Interviewer: How does a small helical binder grip a surface of exposed greasy side chains, with charged groups and backbone atoms among them that need polar partners? That is the problem at this site on an archaeal PIN domain-containing protein.

The target sequence is: MSTFFIDTSVFISTIKTDNSTEACERFIRRIRNRLFDGYISPYVAGEMIHAILYSDEIRQERKPEYLHDVLDAIVSSNAEWFIPQNNDLCLFSRLRGIDNRVEDSDILHATCAKILNIPLVTIDRKLLRSQGLKKEGVEILHPTQVIEKA

The starting binder is: MSSLSSSEARSIRSELNSEFEEVKSEYKRLKASDDDDDDAYFKLVESLINISKTAYEQFFLFLQ

Computed backbone of the complex, before any changes:
């Protein structure tokens, strides 16, 4: 059974359509159908909600609909909930120091993936291109790299 | 400087996981009932925000 930590960008792509939406939806469908095991953290949920609330591209009257979509995406994914321990802050600080072009929330997701010793799945180009994180043993994959044909 | 014991850290994590399971259960109940109760959905969003905030504070603020 393949196991993955799911970055926020993958979930957002299934809600706010972009070039990666089809690949992200196929990947999440594998998690939902339990063909893959998936992990998320509470930080993913908070980050998704923040992205909706502070989006300039979403009209205020439409935001309740998008927040409902966030709830549905999280619940229907069947992903396990992972909460890193407070003694893992040293690892977070080390990874943050290795690649300062990657956002702190993405470093946190990479930290979670490394604690669990599983790949991080993302569509964020800065994460996908991070040689520093890769050298530290964080396997970082795009959804197309892990999808199987149905 | 105080720090969390392993037992205290496991207890907080267990509580956050339980709260997440309650959010999932309540969402499924609301969806199945087909009642358009906006307040109930927004309470679930607020719960996720609070869980996320508590997890963040546990990770960053209790390591001193």
């Amino acid at each position: 059974m393949s196991t993955f930590f799911i970055d926020t960008s993958v979930f957002i792509s299934t809600i706010k359509t972009d070039n990666s939406t089809e690949a992200c939806e196929r990947f999440i469908r594998r998690i939902r159908n339990r063909l893959f095991d998936g992990y998320i953290s509470p930080y993913v949920a908070g980050e998704m909600i923040h992205a909706i609330l502070y989006s300039d591209e979403i009209r205020q009257e439409r935001k309740p609909e998008y927040l409902h979509d966030v709830l549905d995406a999280i619940v229907s994914s069947n992903a396990e909930w992972f909460i890193p321990q407070n003694n893992d802050l040293c690892l977070f600080s080390r990874l943050r120091g290795i690649d300062n072009r990657v956002e702190d929330s993405d470093i946190l997701h990479a930290t979670c993936a490394k604690i669990l010793n599983i790949p991080l799945v993302t569509i964020d180009r800065k994460l996908l291109r991070s040689q520093g994180l890769k050298k530290e043993g964080v396997e970082i994959l795009h959804p197309t790299q892990v999808i199987e044909k149905a | 400087m105080s720090s969390l014991s392993s037992s205290e850290a496991r207890s907080i994590r267990s509580e956050l996981n339980s709260e997440f399971e309650e959010v999932k259960s309540e969402y499924k109940r609301l969806k199945a009932s087909d009642d358009d109760d906006d307040d109930a959905y927004f309470k679930l969003v607020e719960s996720l925000i609070n869980i996320s905030k508590t997890a963040y504070e546990q990770f960053f603020l209790f390591l001193q």

Designer: This 64-residue minibinder lays two helices across the site, offering mostly nonpolar and aromatic side chains. Every structure and binding effect we discuss is predicted, not measured.

Interviewer: What does A55I do in the binder's second helix?

Designer: It ranks worse than the start. Alanine sits against target P42 and Y43, with a backbone hydrogen bond to Y43. Isoleucine keeps P42 and reaches target I83, but loses both interactions with Y43. A branched side chain is probably too bulky for so close an approach.

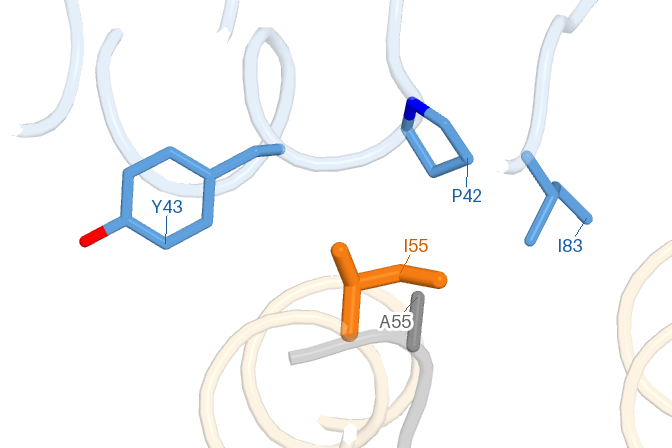
A55I beside target P42, Y43 and I83, with the old side chain gray, the new one orange and target residues blue. Dashes in these pictures mark polar contacts in a single prediction; some don't hold up in repeat predictions, and the text doesn't count them.

Interviewer: And F20Y, in the first helix?

Designer: Computed binding is essentially unchanged. Either ring lies against target I74 and W81, and the added hydroxyl finds no partner on the target. The starting design stays.

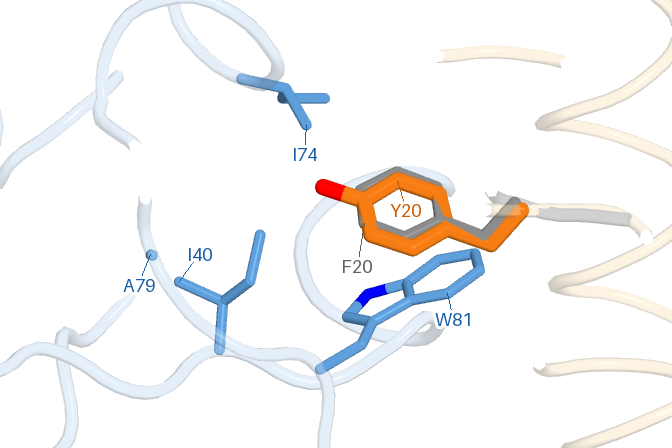
F20Y with target I40, I74, A79 and W81.

Interviewer: How about F59S/F62E?

Designer: That mutant scores below the start. Binder F59 covers target P84, Q85, D88, L89, F92 and L108, and serine trades all that for a hydrogen bond to target Y43. Glutamate rests on target N86, which F62 only grazes. Lost nonpolar burial is a plausible cause, though the edits aren't separated.

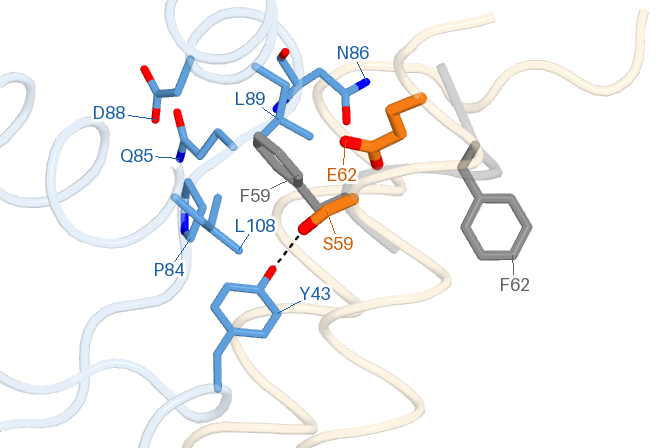
F59S/F62E with target Y43, P84, Q85, N86, D88, L89 and L108.

Interviewer: What happens with F20Y/Y56E/F59H/F60I?

Designer: It ranks far worse, and no reliable bound arrangement emerges. The edits replace the rings that cover target Y43, L89 and F92 with charged, more polar or smaller groups, which may strip too much from that patch. F20Y, neutral alone, is the least likely culprit.

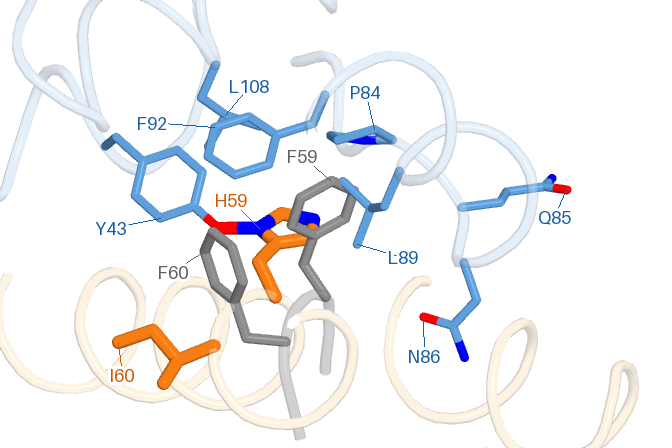
F59H and F60I with target Y43, P84, Q85, N86, L89, F92 and L108.

Interviewer: What about N17Y, in the first helix?

Designer: Computed binding goes up, making this the best design so far. Asparagine hardly reaches target W81 and I83. Tyrosine lies along W81, F82 and I83 and hydrogen-bonds to the I83 backbone. It appears to suit this loop by covering greasy side chains while satisfying an exposed backbone group.

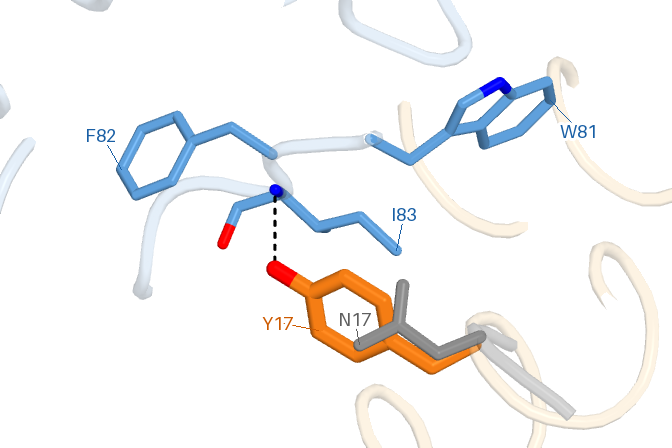
N17Y with target W81, F82 and I83.

Interviewer: With Y17 in place, how does L16A/S52A/F59S/F60I fare?

Designer: It scores far below the best design so far, and the binder's placement becomes uncertain. Every side chain shrinks. Binder L16 had covered target I83, S52 had bonded to the target P42 backbone, and both phenylalanines had covered target L89, F92 and L108. I can't say which loss matters most.

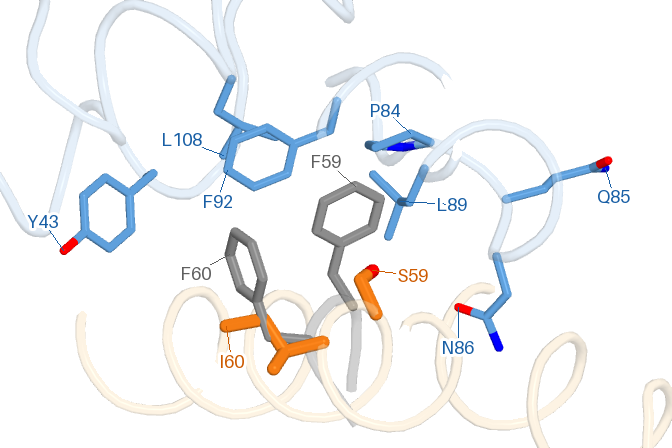
F59S and F60I with target Y43, P84, Q85, N86, L89, F92 and L108.

Interviewer: And L16A/F59W?

Designer: The pair is predicted to diminish binding sharply. Alanine all but lets go of target I83. Tryptophan keeps target P84, L89 and L108 and bonds to the P84 backbone, but loses Q85, D88 and F92. A gap at binder position 16, an oversized ring at 59, or both could be responsible.

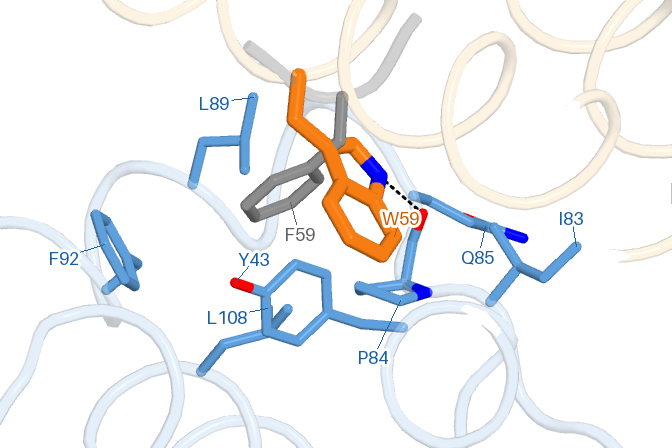
F59W with target Y43, I83, P84, Q85, L89, F92 and L108.

Interviewer: Where does R13L/F20H/Y56M/F62Y land?

Designer: It ranks worse. Leucine touches target I83 and Q85 but lacks arginine's bond to the I83 backbone. Histidine bonds to target W81 while giving up I74. Methionine keeps target Y43 and adds L108, and the new tyrosine only brushes target N86 and L89, where F62 now rests. The new contacts apparently don't repay the losses.

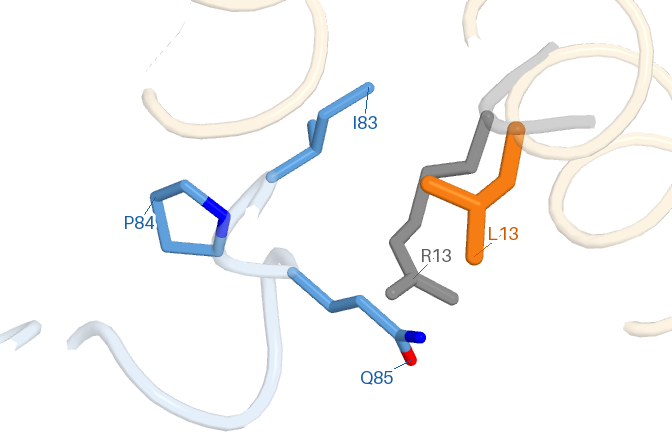
R13L with target I83, P84 and Q85.

Interviewer: What does R13T do alone?

Designer: It scores level with the best design so far and isn't kept. Threonine gives up the bond to the target I83 backbone, but nestles against I83 and Q85 and hydrogen-bonds to Q85. Arginine's length and charge seem dispensable here.

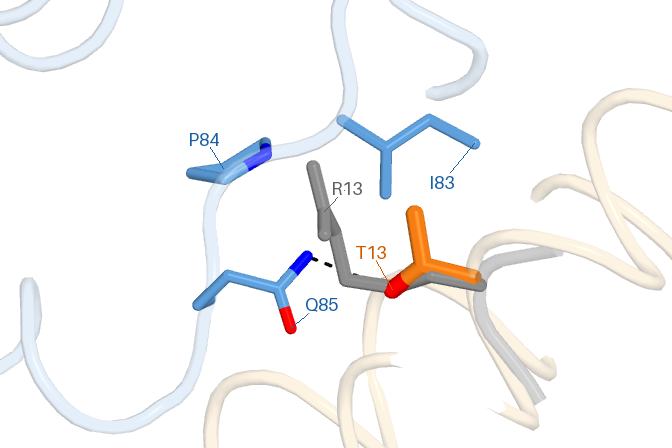
R13T with target I83, P84 and Q85.

Interviewer: How about K24L/L44R, one edit in each helix?

Designer: Computed binding goes down steeply, and the complex can't be modelled with confidence. Binder K24 had lain against target V75, and L44 against target L71. Putting a charge against that leucine looks costly, although K24L may contribute too.

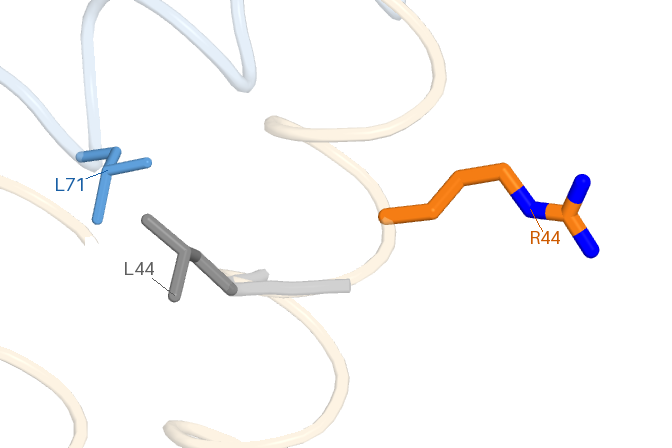
L44R beside target L71, with the mutant laid onto the earlier design's pose.

Interviewer: And R13V/F59L?

Designer: This ranks better and becomes the best design so far. Valine sits on target I83 and Q85, without arginine's backbone bond. Leucine keeps target L89 and F92 and picks up Y43, while releasing P84, Q85, D88 and L108. Binder S52 and Y56 gain hydrogen bonds to the backbone of target G46 and Y43, respectively. A compact nonpolar residue at 59 may let the helix settle closer, but the credit belongs to the pair.

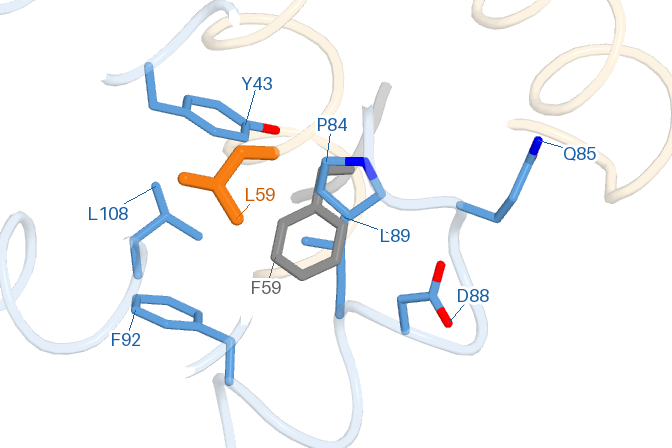
F59L with target Y43, P84, Q85, D88, L89, F92 and L108.

Interviewer: From there, what does Y56F/L63F do?

Designer: It scores far below that design. F56 still touches target Y43, but the hydrogen bond to its backbone is gone, and binder L59 slips off Y43 too. Binder L63 had rested on target F92, whereas F63 finds no lasting contact. Either edit could account for the drop.

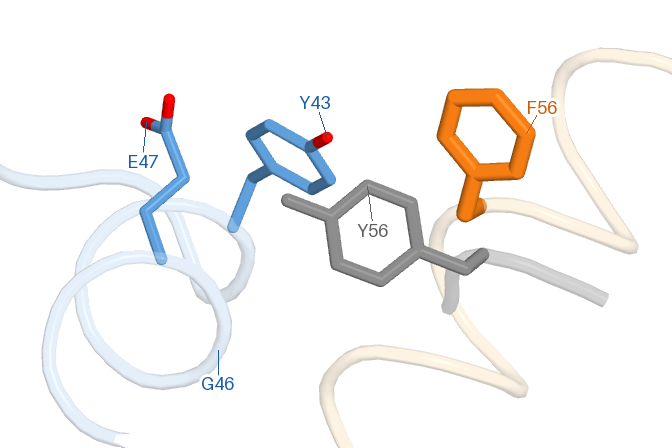
Y56F with target Y43, G46 and E47.

Interviewer: What about L44F?

Designer: That edit alone is predicted to diminish binding greatly, leaving no trustworthy model of the complex. Phenylalanine is nonpolar like the leucine that meets target L71, so greasiness is not enough. Together with the arginine mutant, this suggests little room for anything larger than leucine.

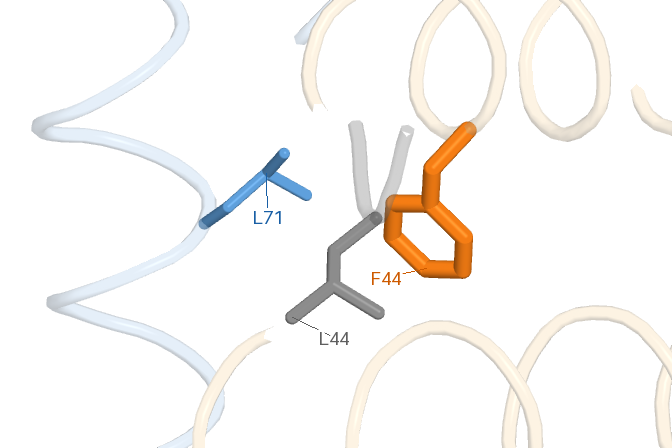
L44F beside target L71.

Interviewer: How does L4D/Y27F come out?

Designer: Computed binding goes down. In the binder's opening loop, L4 only skims target N86, and aspartate makes no stable contact. In the first helix, F27 keeps target L71, D72 and V75 and adds H68, but cannot hydrogen-bond to D72 as tyrosine does. Binder S52 and Y56 also lose their bonds to target G46 and Y43. The missing hydroxyl is a reasonable suspect, though it isn't isolated.

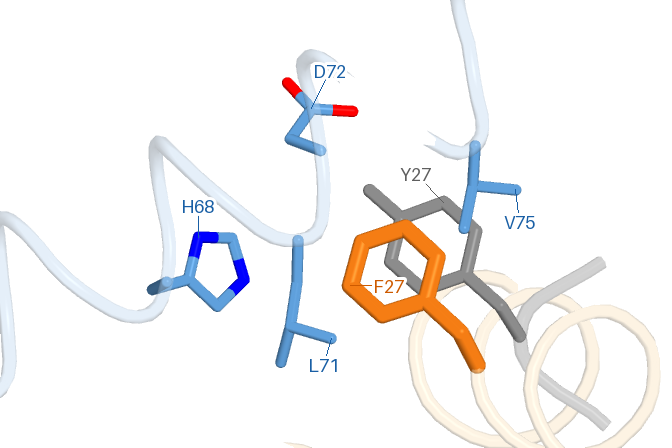
Y27F with target H68, L71, D72 and V75.

Interviewer: And S6D/L16I/F20Y/F60N?

Designer: This combination is predicted to boost binding, so it is now the best design so far. Aspartate bonds to target N86, where serine had no regular partner, and the backbone of binder L4 and S5 joins in. Isoleucine keeps target I83 and adds W81. Y20 retains the old ring's contacts, and position 60 has no persistent contact before or after. Binder Y17 gains a bond to the target W81 backbone but leaves F82, while binder S52 loses its bonds. The anchoring at N86 and extra cover on W81 may explain the gain.

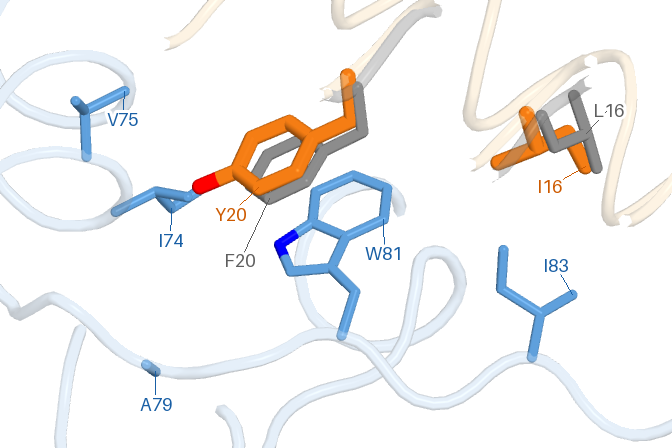
F20Y and L16I with target I74, V75, A79, W81 and I83.

Interviewer: What does V13L/F62E do to that design?

Designer: It ranks far worse. Leucine keeps target I83 but loses Q85, and glutamate keeps target N86 and L89 but loses C90. Binder S5 and D6 no longer bond to N86, nor Y17 to the I83 backbone. A longer side chain at 13 or a charge at 62 may unsettle this end of the interface.

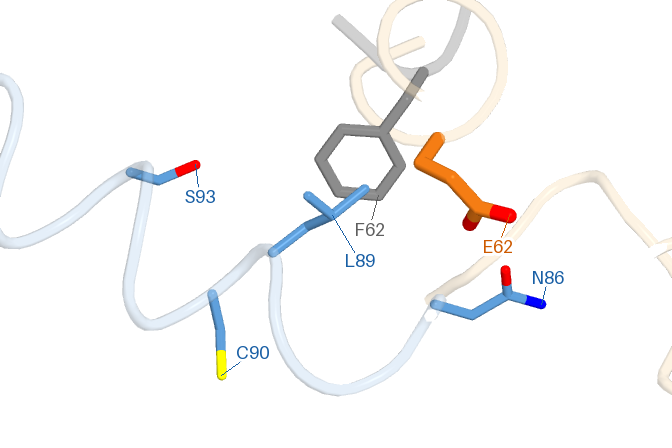
F62E with target N86, L89, C90 and S93.

Interviewer: How about D6H/F62Y?

Designer: The mutant scores below the best design so far. Histidine merely grazes target N86 and N87, losing aspartate's hydrogen bond, and binder S5 loses its bond to N86 too. Tyrosine stays on target N86 and L89 and swaps packing against C90 for a bond to its backbone. That apparently fails to compensate, or carries its own cost.

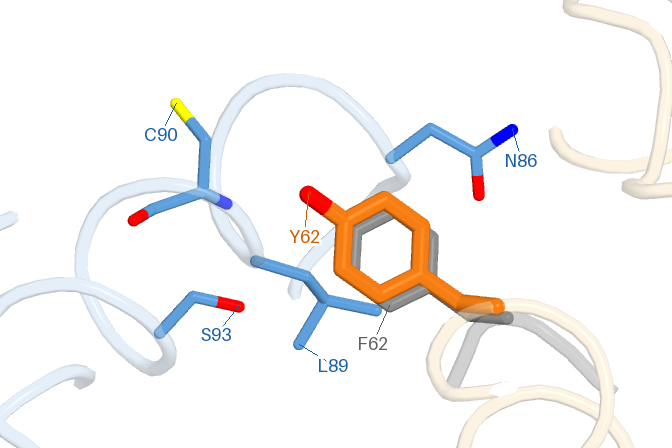
F62Y with target N86, L89, C90 and S93.

Interviewer: And Y56V?

Designer: Computed binding goes down a long way. Valine still touches target Y43, but the bond to its backbone disappears, as does binder L59's contact with Y43. This isolates position 56, and suggests that tyrosine's reach and hydroxyl matter. Mutants carrying glutamate, methionine or phenylalanine there also rank worse, though each has other edits.

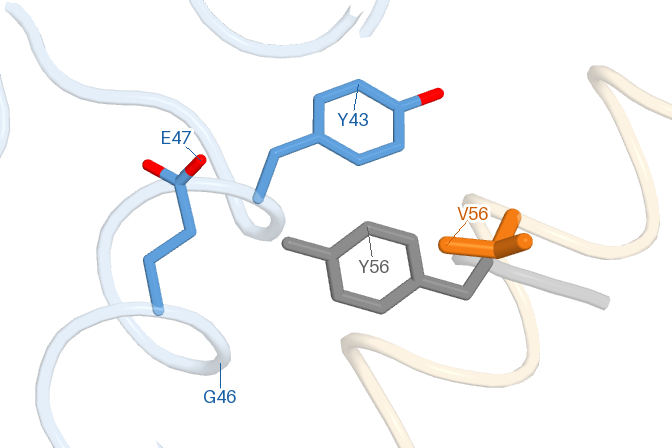
Y56V with target Y43, G46 and E47.

Interviewer: Which design comes out best overall?

Designer: The one carrying S6D/R13V/L16I/N17Y/F20Y/F59L/F60N. It ranks far better than the start, and its predicted interface is confident.

Its sequence is: MSSLSDSEARSIVSEIYSEYEEVKSEYKRLKASDDDDDDAYFKLVESLINISKTAYEQLNLFLQ

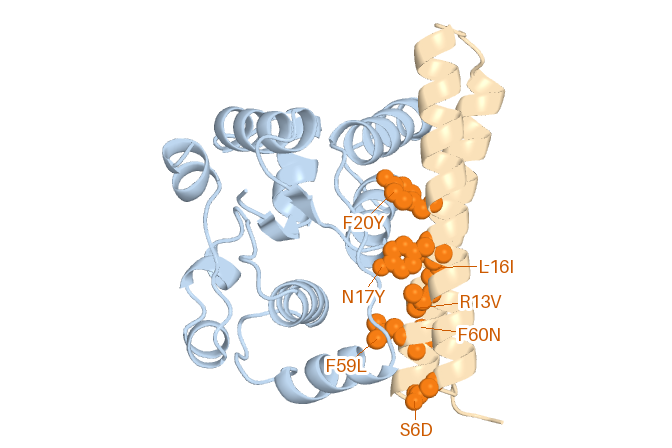
The whole final complex, with the target pale blue, the binder pale orange and side chains that differ from the start as orange spheres.

Interviewer: So what does this target want from a binder?

Designer: The predictions favor close-fitting nonpolar side chains, with tyrosines where a polar partner lies beside a greasy patch. Binder Y17 on target W81 and I83 is the clearest gain, and binder Y56 at target Y43 is costly to replace. Binder Y27, bonding to target D72, fits that pattern on weaker evidence.

Along the target's W81 to Q85 loop, they favor compact V13 and I16 on the binder, with either phenylalanine or tyrosine at 20. Binder L44, V45 and L48 cover target L71, and A55 stays small beside target P42 and Y43. Binder L59, F62 and L63 cover the patch around target L89 and F92, while binder D6 supplies a hydrogen bond to target N86. The preferences at 6, 13, 16 and 59 come from combined edits, so they are less certain.

The predictions argue against extra bulk at binder positions 44 and 55 and against replacing Y56. More tentatively, they disfavor charge at 44 or 62, alanine at 16, and a polar or oversized side chain at 59. A new hydrogen bond is no guarantee of better computed binding when nonpolar cover is lost along with it.